The target is the blue (type 1) copper domain-containing protein from Nitrososphaerota, possibly one domain of it: MEEAPMEEAPMEEAPMEPETVEVSIPKGTSTPGCEANEKCFIPSTVTTSVGSTVIWTNDDSAAHTVTSGTAVNGPDGVFDSSILMSGKTFEHTFDEAGSYDYFCVVHPWMTGKVIVV
The binder is a nanobody, and this is its starting sequence: QVQLVESGGGLVQPGGSLRLSCAASGFTLSDYDMGWFRQDPGKEREFVAALLKILDYKAYADSVKGRFTISRDNAKNTLYLQMNNPKPEDTAVYYCARIEDPGYLGEDGDKNYWGQGTQVTVSS

Modelled complex:
């Protein structure tokens, strides 16, 4: 009795309609450590629907980036905030379903993910 | 020992182009985060562009995106800023910098290594 569920329903109850989702880059993330608990971006994983907009706010004192891709493979060109100064926001509207890894280029231990269903 | 010497400044027409150069000595340019900053008289120095050693990542201030391009030539140990379609508000003294902490670009004075600056004037 070891079969995984074959449930077709969304795991996290993705919204039926486009929404706006906020993600914070909290204070203290320019120093390694936040990655141990996936708290470099809060929330670290966003699950949302096609057409939704995610807004990142840099609540830290250091500059960061919100750059799609991974530290190992580099930017993949889907979105990139460039340098996001303290207190500034960056937004991206996701028009295609998929899984979008992202990271901070300046602090590459900082990773997050947007899942668009 | 660390020296940064900017050149290539001058008078340019709006819509024209100008390339600034920054010759580096005392270190290998590609081993460090590098940038361009600018300053109007009576104002604080502001970030323009950076070329980070990680992934050769290029970053730009919003005001210059799509118009300016940062690059380097490793053989010449030289950093460049290509300024296309300059505007009167781009008039400033432009400084090359070795960036010691790319997380703190807005309060840059004492930590970075700076060149002497080169004047760019966008007239008309």
């Amino acid at each position: 009795m070891e079969e995984a569920p074959m449930e077709e329903a969304p795991m996290e109850e993705a919204p039926m309609e486009p929404e706006t989702v906020e993600v914070s880059i909290p204070k203290g993330t320019s120093t390694p450590g936040c990655e141990a608990n996936e708290k470099c971006f809060i929330p670290s994983t966003v699950t949302t629907s096609v057409g939704s907009t995610v807004i990142w706010t840099n609540d830290d004192s250091a500059a960061h980036t919100v750059t799609s891709g991974t530290a190992v493979n580099g930017p993949d060109g889907v979105f990139d905030s460039s340098i996001l100064m303290s207190g500034k926001t960056f937004e991206h509207t996701f028009d295609e379903a998929g899984s979008y890894d992202y990271f901070c280029v300046v602090h590459p231990w900082m990773t997050g993910k947007v899942i668009v269903v | 020992q660390v020296q940064l010497v900017e050149s290539g400044g001058g008078l340019v027409q709006p819509g024209g182009s100008l390339r600034l150069s920054c010759a580096a000595s005392g270190f290998t340019l590609s081993d460090y985060d590098m940038g361009w900053f600018r300053q109007d008289p009576g104002k604080e120095r502001e970030f323009v562009a950076a070329l980070l050693k990680i992934l050769d990542y290029k970053a730009y201030a919003d005001s210059v995106k799509g118009r300016f391009t940062i690059s380097r030539d490793n053989a010449k140990n030289t950093l460049y800023l290509q300024m296309n379609n300059p505007k009167p508000e781009d008039t400033a003294v432009y400084y090359c910098a070795r960036i010691e902490d790319p997380g703190y670009l807005g309060e840059d004075g004492d930590k970075n290594y700076w060149g002497q600056g080169t004047q760019v004037t966008v007239s008309s």

Blue copper domains typically hold a copper ion and pass electrons. Numbering here simply runs along each chain as shown, not by an antibody scheme. Every structure and every binding effect below is computed; nothing has been measured.

The nanobody sits on a mostly greasy patch of the target. From its framework, F47 lies against target I83 and M85. In CDR2, I54 and L55 cover V105, P108, G74 and F103, while Y57 reaches T65, V105 and the acidic D80. In CDR3, P102 rests on V106, Y104 on A62, and L105 on I83 and M85. Each mutant below is compared with the incumbent, the best design so far.

The first mutant carries G103H. G103, in CDR3, has no side chain to offer, but its backbone hydrogen-bonds with the backbone of target A63. As a variant of the incumbent, G103H is predicted to be a much weaker binder of the target. H103 keeps the A63 bond and adds packing on A62 and H107, plus a hydrogen bond to H107. Yet L55 loses G74 and P102 loses V106, so the bulkier ring may cost more nearby than it earns. The starting design remains the incumbent.

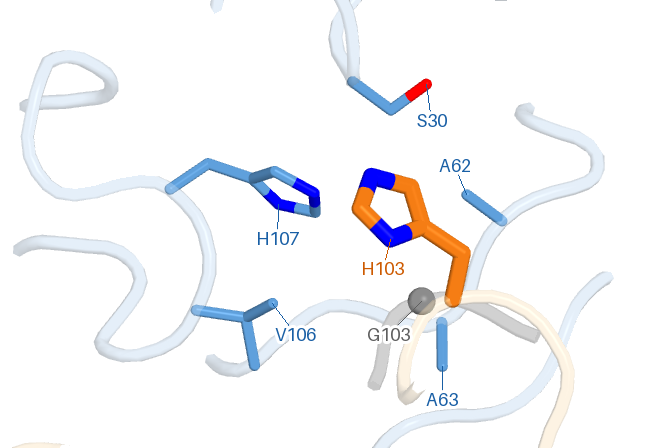
The G103H replacement, with the old side chain in gray, the new one in orange and target residues S30, A62, A63, V106 and H107 in blue. Each close-up shows one of several predicted models, with close polar atoms joined by dashes; a bond that most other predictions lack is treated as absent in the text.

The next mutant combines L52T, L55I, Y57I and L105I. In the incumbent, L52 only grazes target V105 and V106, L55 covers G74 and F103, Y57 packs on T65, D80 and V105 and hydrogen-bonds to D80, and L105 covers I83 and M85. Change: L52T, L55I, Y57I and L105I together. Predicted effect on the binder's hold on the target: much looser. The model settles on no reliable placement, so there are no new contacts to read. Isoleucine cannot replace tyrosine's hydrogen bond to D80, but with four replacements at once the blame cannot be assigned. The incumbent stays.

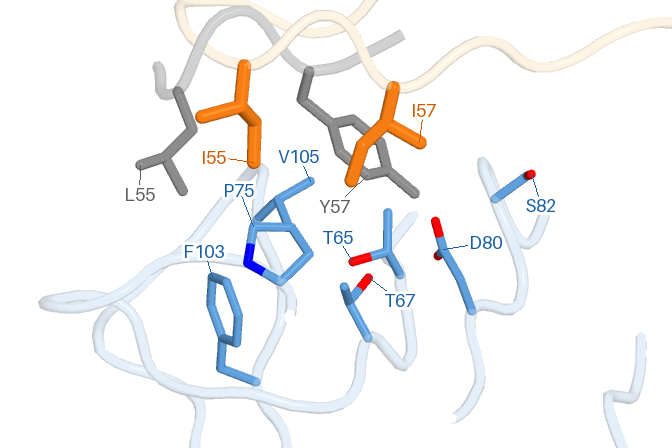
Y57I and L55I from the four-part mutant, near target residues T65, D80, F103 and V105.

A59G trims a CDR2 alanine whose methyl group rests on target I83. The binder bearing A59G is predicted to engage the target more tightly than the incumbent does. G59 now only grazes S82 and I83, while L105 gains packing on A63. Perhaps the smaller residue lets the surfaces settle together better, though the contacts only hint at this. A59G is carried forward.

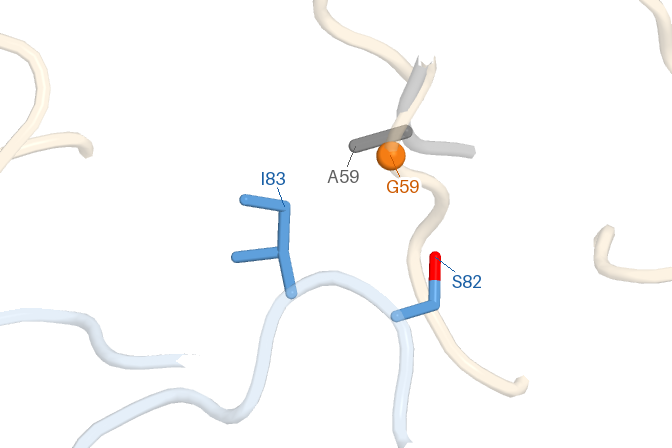
The A59G replacement beside target residues S82 and I83.

I54L swaps one CDR2 side chain for its isomer. I54 packs on target V105 and P108. As a variant of the incumbent, I54L is predicted to be an equally effective binder of the target. L54 touches the same two residues, as might be expected of an equally greasy side chain of the same size. With nothing gained, I54 stays.

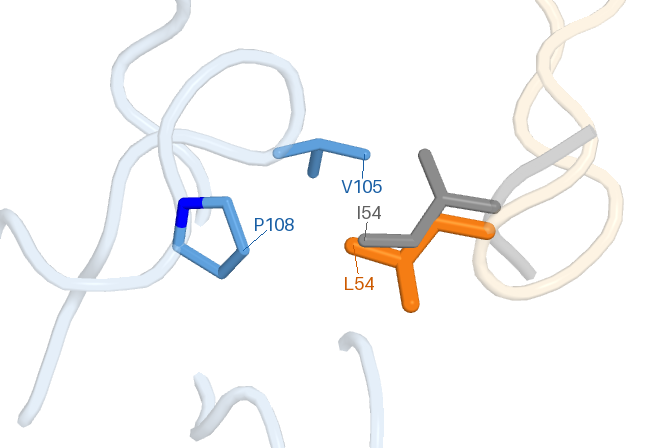
The I54L replacement against target residues V105 and P108.

L52M changes the CDR2 leucine that lightly touches target V105 and V106. Change: L52M. Predicted effect on the binder's hold on the target: much looser. M52 grazes I83 and V106 instead, and its neighbors suffer: I54 loses P108 and L55 loses F103. Methionine is also greasy but more flexible, so it may support those neighbors less well. L52 stays.

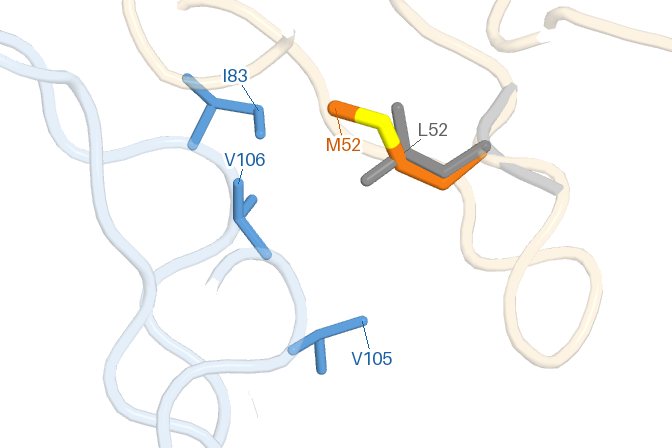
The L52M replacement near target residues I83, V105 and V106.

Y57T shortens the CDR2 tyrosine that packs on target T65, D80 and V105 and hydrogen-bonds to D80. The binder bearing Y57T is predicted to engage the target much less tightly than the incumbent does. The model finds no dependable pose. Threonine keeps a hydroxyl but lacks the aromatic ring, and is probably too small to cover the same ground. Y57 stays.

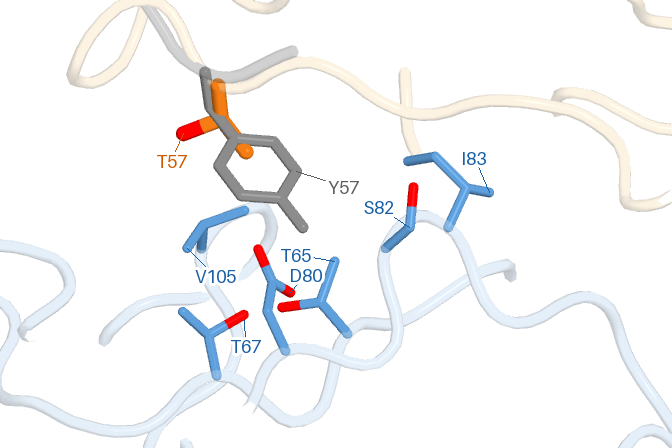
The Y57T replacement, with target residues T65, D80 and V105 among those drawn.

The next mutant joins L52Y, I54L, Y57F and G103K. The incumbent's L52 brushes target V105 and V106, I54 packs on V105 and P108, Y57 holds T65, D80 and V105, and G103 shares a backbone bond with A63. As a variant of the incumbent, the L52Y, I54L, Y57F and G103K combination is predicted to be a much weaker binder of the target. The whole pose shifts. Y52 covers T65, I83, V105 and V106, L54 covers F103 and V105, and K103 hydrogen-bonds to S61 through its backbone. Elsewhere, binder E44 gains a salt bridge with target K88. But F57 reaches only P75 and V105, L55 loses G74 and F103, and P102 loses V106. Phenylalanine lacks the hydroxyl that could bond to D80, though the mixture hides each replacement's share. None is kept.

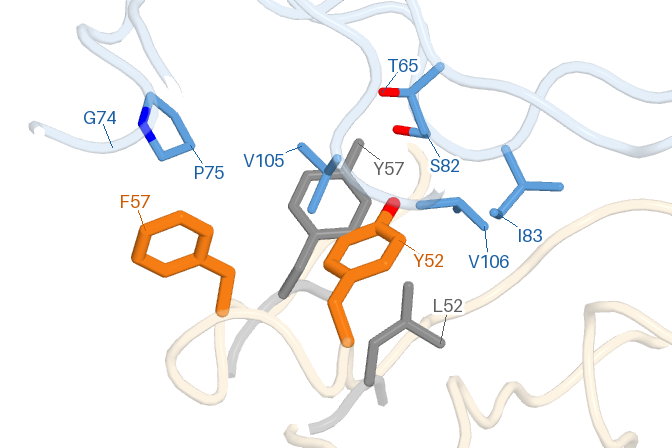
Y57F and L52Y from the four-part mutant, near target residues T65, P75, I83, V105 and V106.

Y57R puts a long, positively charged side chain where Y57 packs on target T65, D80 and V105 and bonds to D80. Change: Y57R. Predicted effect on the binder's hold on the target: much looser. No trustworthy pose emerges. Arginine's charge is opposite to that of D80, so charge alone would not predict this loss, and the contacts cannot explain it. Y57 stays.

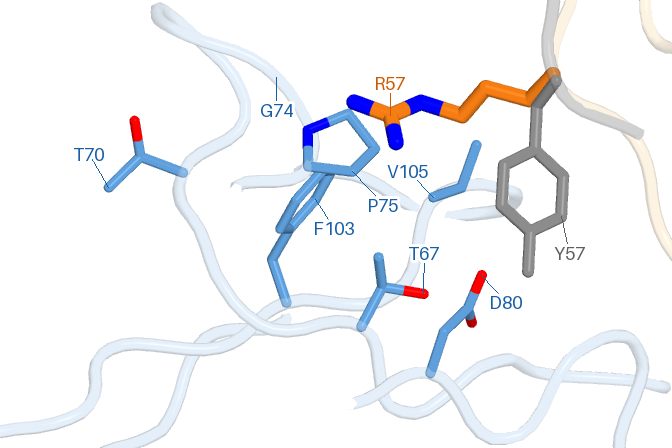
The Y57R replacement laid onto the earlier design's pose, near target residues D80, F103 and V105.

L55F enlarges a CDR2 side chain that packs on target G74 and F103. The binder bearing L55F is predicted to engage the target more tightly than the incumbent does. F55 keeps both contacts and adds A71 and P75. A broad aromatic ring probably covers more of this greasy pocket than leucine can. L55F joins A59G in the incumbent.

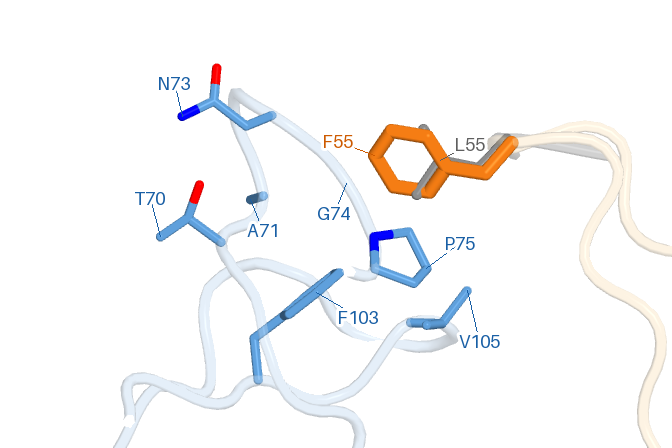
The L55F replacement among target residues A71, G74, P75 and F103.

Y57H keeps a ring at position 57, where the tyrosine packs on target T65, D80 and V105 and bonds to D80. As a variant of the incumbent, Y57H is predicted to be a much weaker binder of the target. H57 still hydrogen-bonds to D80 and packs on V105, but it no longer packs on T65, and F55 loses A71. The smaller, more polar ring likely fills the space less well; the bond to D80 is evidently not enough by itself. Y57 stays.

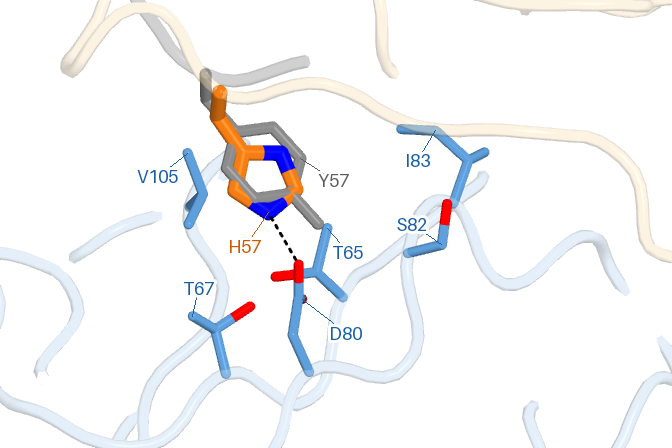
The Y57H replacement near target residues T65, D80 and V105.

Y57D places an acid at the same position, in place of the tyrosine's packing on T65, D80 and V105 and its bond to D80. Change: Y57D. Predicted effect on the binder's hold on the target: much looser. D57 still packs on V105, and I54 gains V105 too, but two negative charges now sit close together, D57 on the binder and D80 on the target. That repulsion is a likely cause. F47 also loses I83, F55 loses A71, and Y60 loses its backbone bond to S82. Y57 stays.

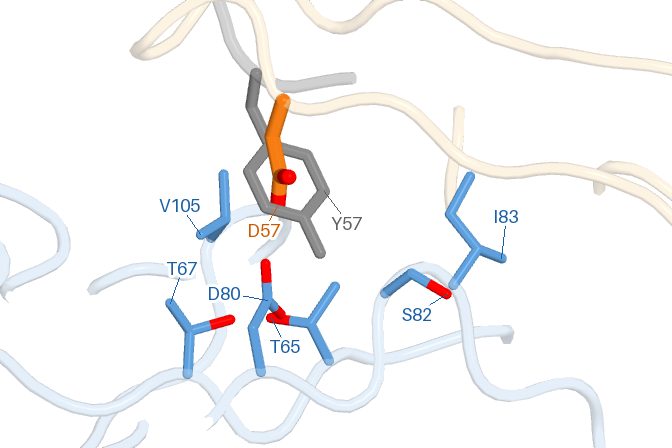
The Y57D replacement near target residues T65, D80 and V105.

G109D alters a CDR3 glycine that makes no steady contact with the target. The binder bearing G109D is predicted to engage the target as tightly as the incumbent does. D109 makes no steady contact either, so the added charge probably sits too far away to matter. G109 stays.

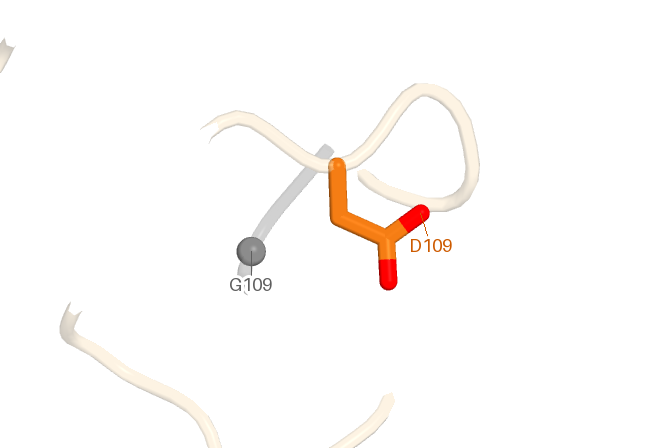
The G109D replacement, with no target residue close enough to be drawn.

D110E lengthens the neighboring CDR3 acid, which also has no steady target contact. As a variant of the incumbent, D110E is predicted to be an equally effective binder of the target. E110 keeps the charge and still finds no lasting partner, which fits the lack of effect. D110 stays.

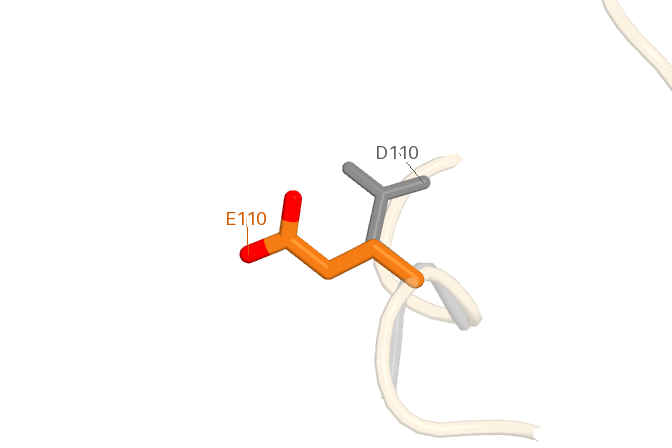
The D110E replacement, with no target residue close enough to be drawn.

F55Y adds a hydroxyl to the CDR2 ring that packs on target A71, G74, P75 and F103. Change: F55Y. Predicted effect on the binder's hold on the target: neither tighter nor looser. Y55 keeps all four contacts, adds V105, and hydrogen-bonds to the backbone of A71. The polar group's gain may be offset by the cost of burying it. F55 stays.

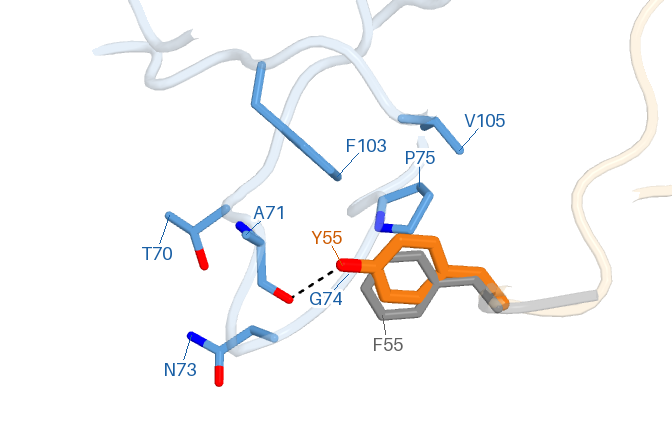
The F55Y replacement among target residues A71, G74, P75, F103 and V105.

P102Y replaces the CDR3 proline that packs on target V106. The binder bearing P102Y is predicted to engage the target less tightly than the incumbent does. Y102 packs on A63 and V106 and takes over the backbone bond with A63 that G103 had made, while L52 gains V105 and V106. On contacts alone this looks like a fair trade, so they do not explain the loss. P102 stays.

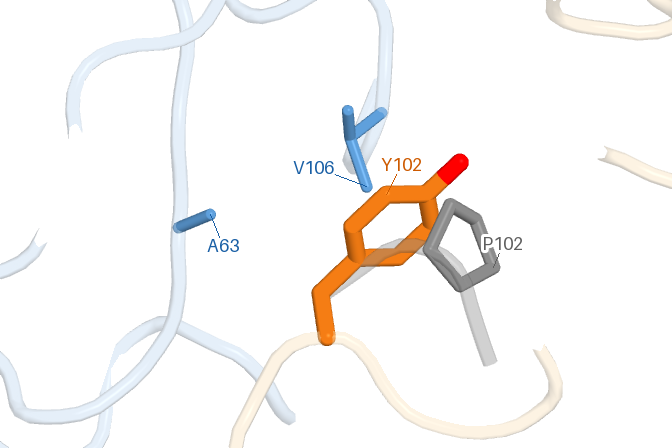
The P102Y replacement beside target residues A63 and V106.

The next mutant combines D56G, P102V, G103Y and E107V. In the incumbent, D56 in CDR2 and E107 in CDR3 have no steady target contact, P102 packs on V106, and G103 shares its backbone bond with A63. As a variant of the incumbent, the D56G, P102V, G103Y and E107V combination is predicted to be a stronger binder of the target. V102 keeps V106. Y103 packs on H107 and W109, and its backbone hydrogen-bonds to H107. V107 packs on S61 and A62, while G56 still touches nothing steadily. Y60 gains a backbone bond with I83, and Y104 gains packing on S30 and a hydrogen bond to T31, though L105 loses M85. The added aromatic and greasy surface plausibly helps, but no single replacement can claim the credit. All four are carried forward.

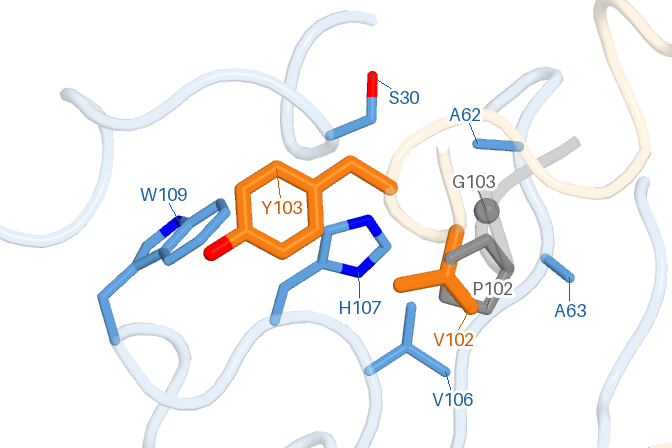
G103Y and P102V from the four-part mutant, near target residues A63, V106, H107 and W109.

G106N gives a side chain to a CDR3 glycine that grazes target S61 and M85. Change: G106N. Predicted effect on the binder's hold on the target: looser. N106 only grazes S61, A62 and A63. Meanwhile V102 loses V106, L105 loses its backbone bond with A63, and Y104 trades its hydrogen bond to T31 for one to S30. The extra polar bulk may disturb the loop around it. G106 stays.

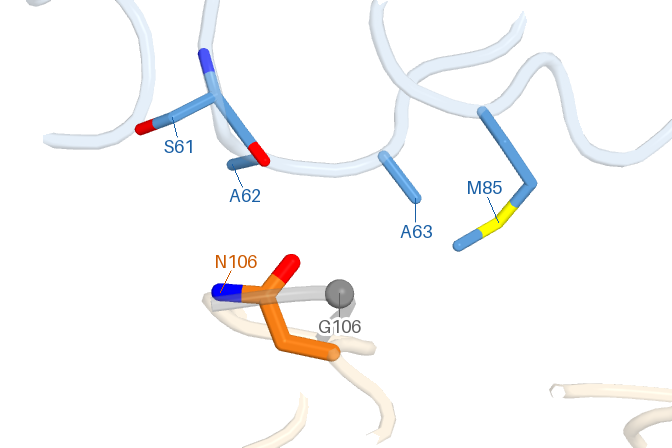
The G106N replacement near target residues S61, A62, A63 and M85.

The next mutant combines F55L, G59A, Y103D and V107R. In the incumbent, F55 covers A71, G74, P75 and F103, G59 grazes S82 and I83, Y103 packs on H107 and W109 with a backbone bond to H107, and V107 packs on S61 and A62. The binder bearing F55L, G59A, Y103D and V107R is predicted to engage the target much less tightly than the incumbent does. L55 keeps only F103, and A59 packs on I83. D103 packs on A62 and bonds to A63 and H107, R107 bonds to the backbone of S61, and L105 gains M85. Y60 loses its backbone bond with I83, K65 its packing on S82, and Y104 its packing on S30. Less greasy and aromatic cover is a plausible cause, shared among the four. None is kept.

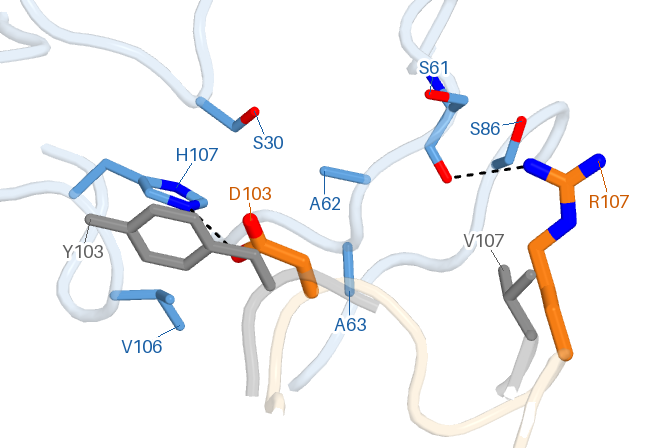
Y103D and V107R from the four-part mutant, with the old binder laid onto the new pose, near target residues S61, A62, A63 and H107.

The overall best is therefore the design carrying L55F, D56G, A59G, P102V, G103Y and E107V, predicted to bind far more strongly than the starting nanobody: QVQLVESGGGLVQPGGSLRLSCAASGFTLSDYDMGWFRQDPGKEREFVAALLKIFGYKGYADSVKGRFTISRDNAKNTLYLQMNNPKPEDTAVYYCARIEDVYYLGVDGDKNYWGQGTQVTVSS

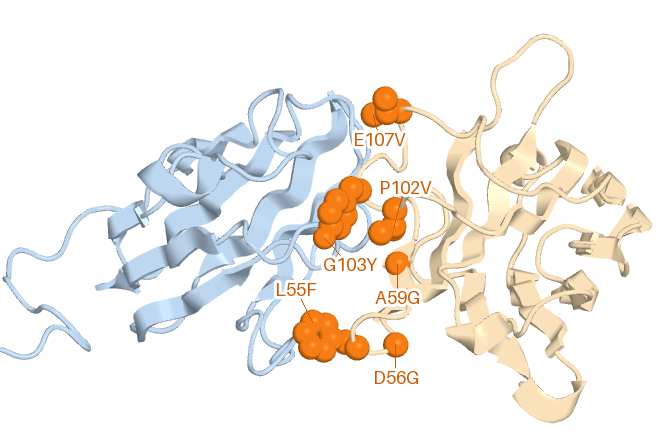
The whole final complex, with the target in pale blue, the binder in pale orange and the side chains that differ from the start as orange spheres.

What does this target want from a binder? The predictions favor a broad, greasy and aromatic surface with a few well-placed polar groups. Position 57 is the most demanding: tyrosine packs on T65 and V105 and bonds to D80, and threonine, arginine, histidine and aspartate each cost a great deal there. An acid beside D80 is best avoided. Position 55 favors a large aromatic ring, with phenylalanine and tyrosine equally good. Position 54 accepts isoleucine or leucine, while position 52 favors leucine over methionine despite its light contacts.

Position 59 favors glycine over alanine, and position 106 favors glycine over asparagine. In CDR3, tyrosine at 103 and valine at 102 and 107 belong to a favorable group, but their separate worth is untested. Histidine at 103 and tyrosine at 102 are both disfavored in the backgrounds where they were tried alone, even though they add contacts. Positions 109 and 110 sit clear of the target, and the changes tried there make no predicted difference. New contacts, then, are worth having only when the neighbors keep theirs, and even then they do not guarantee a better predicted binder.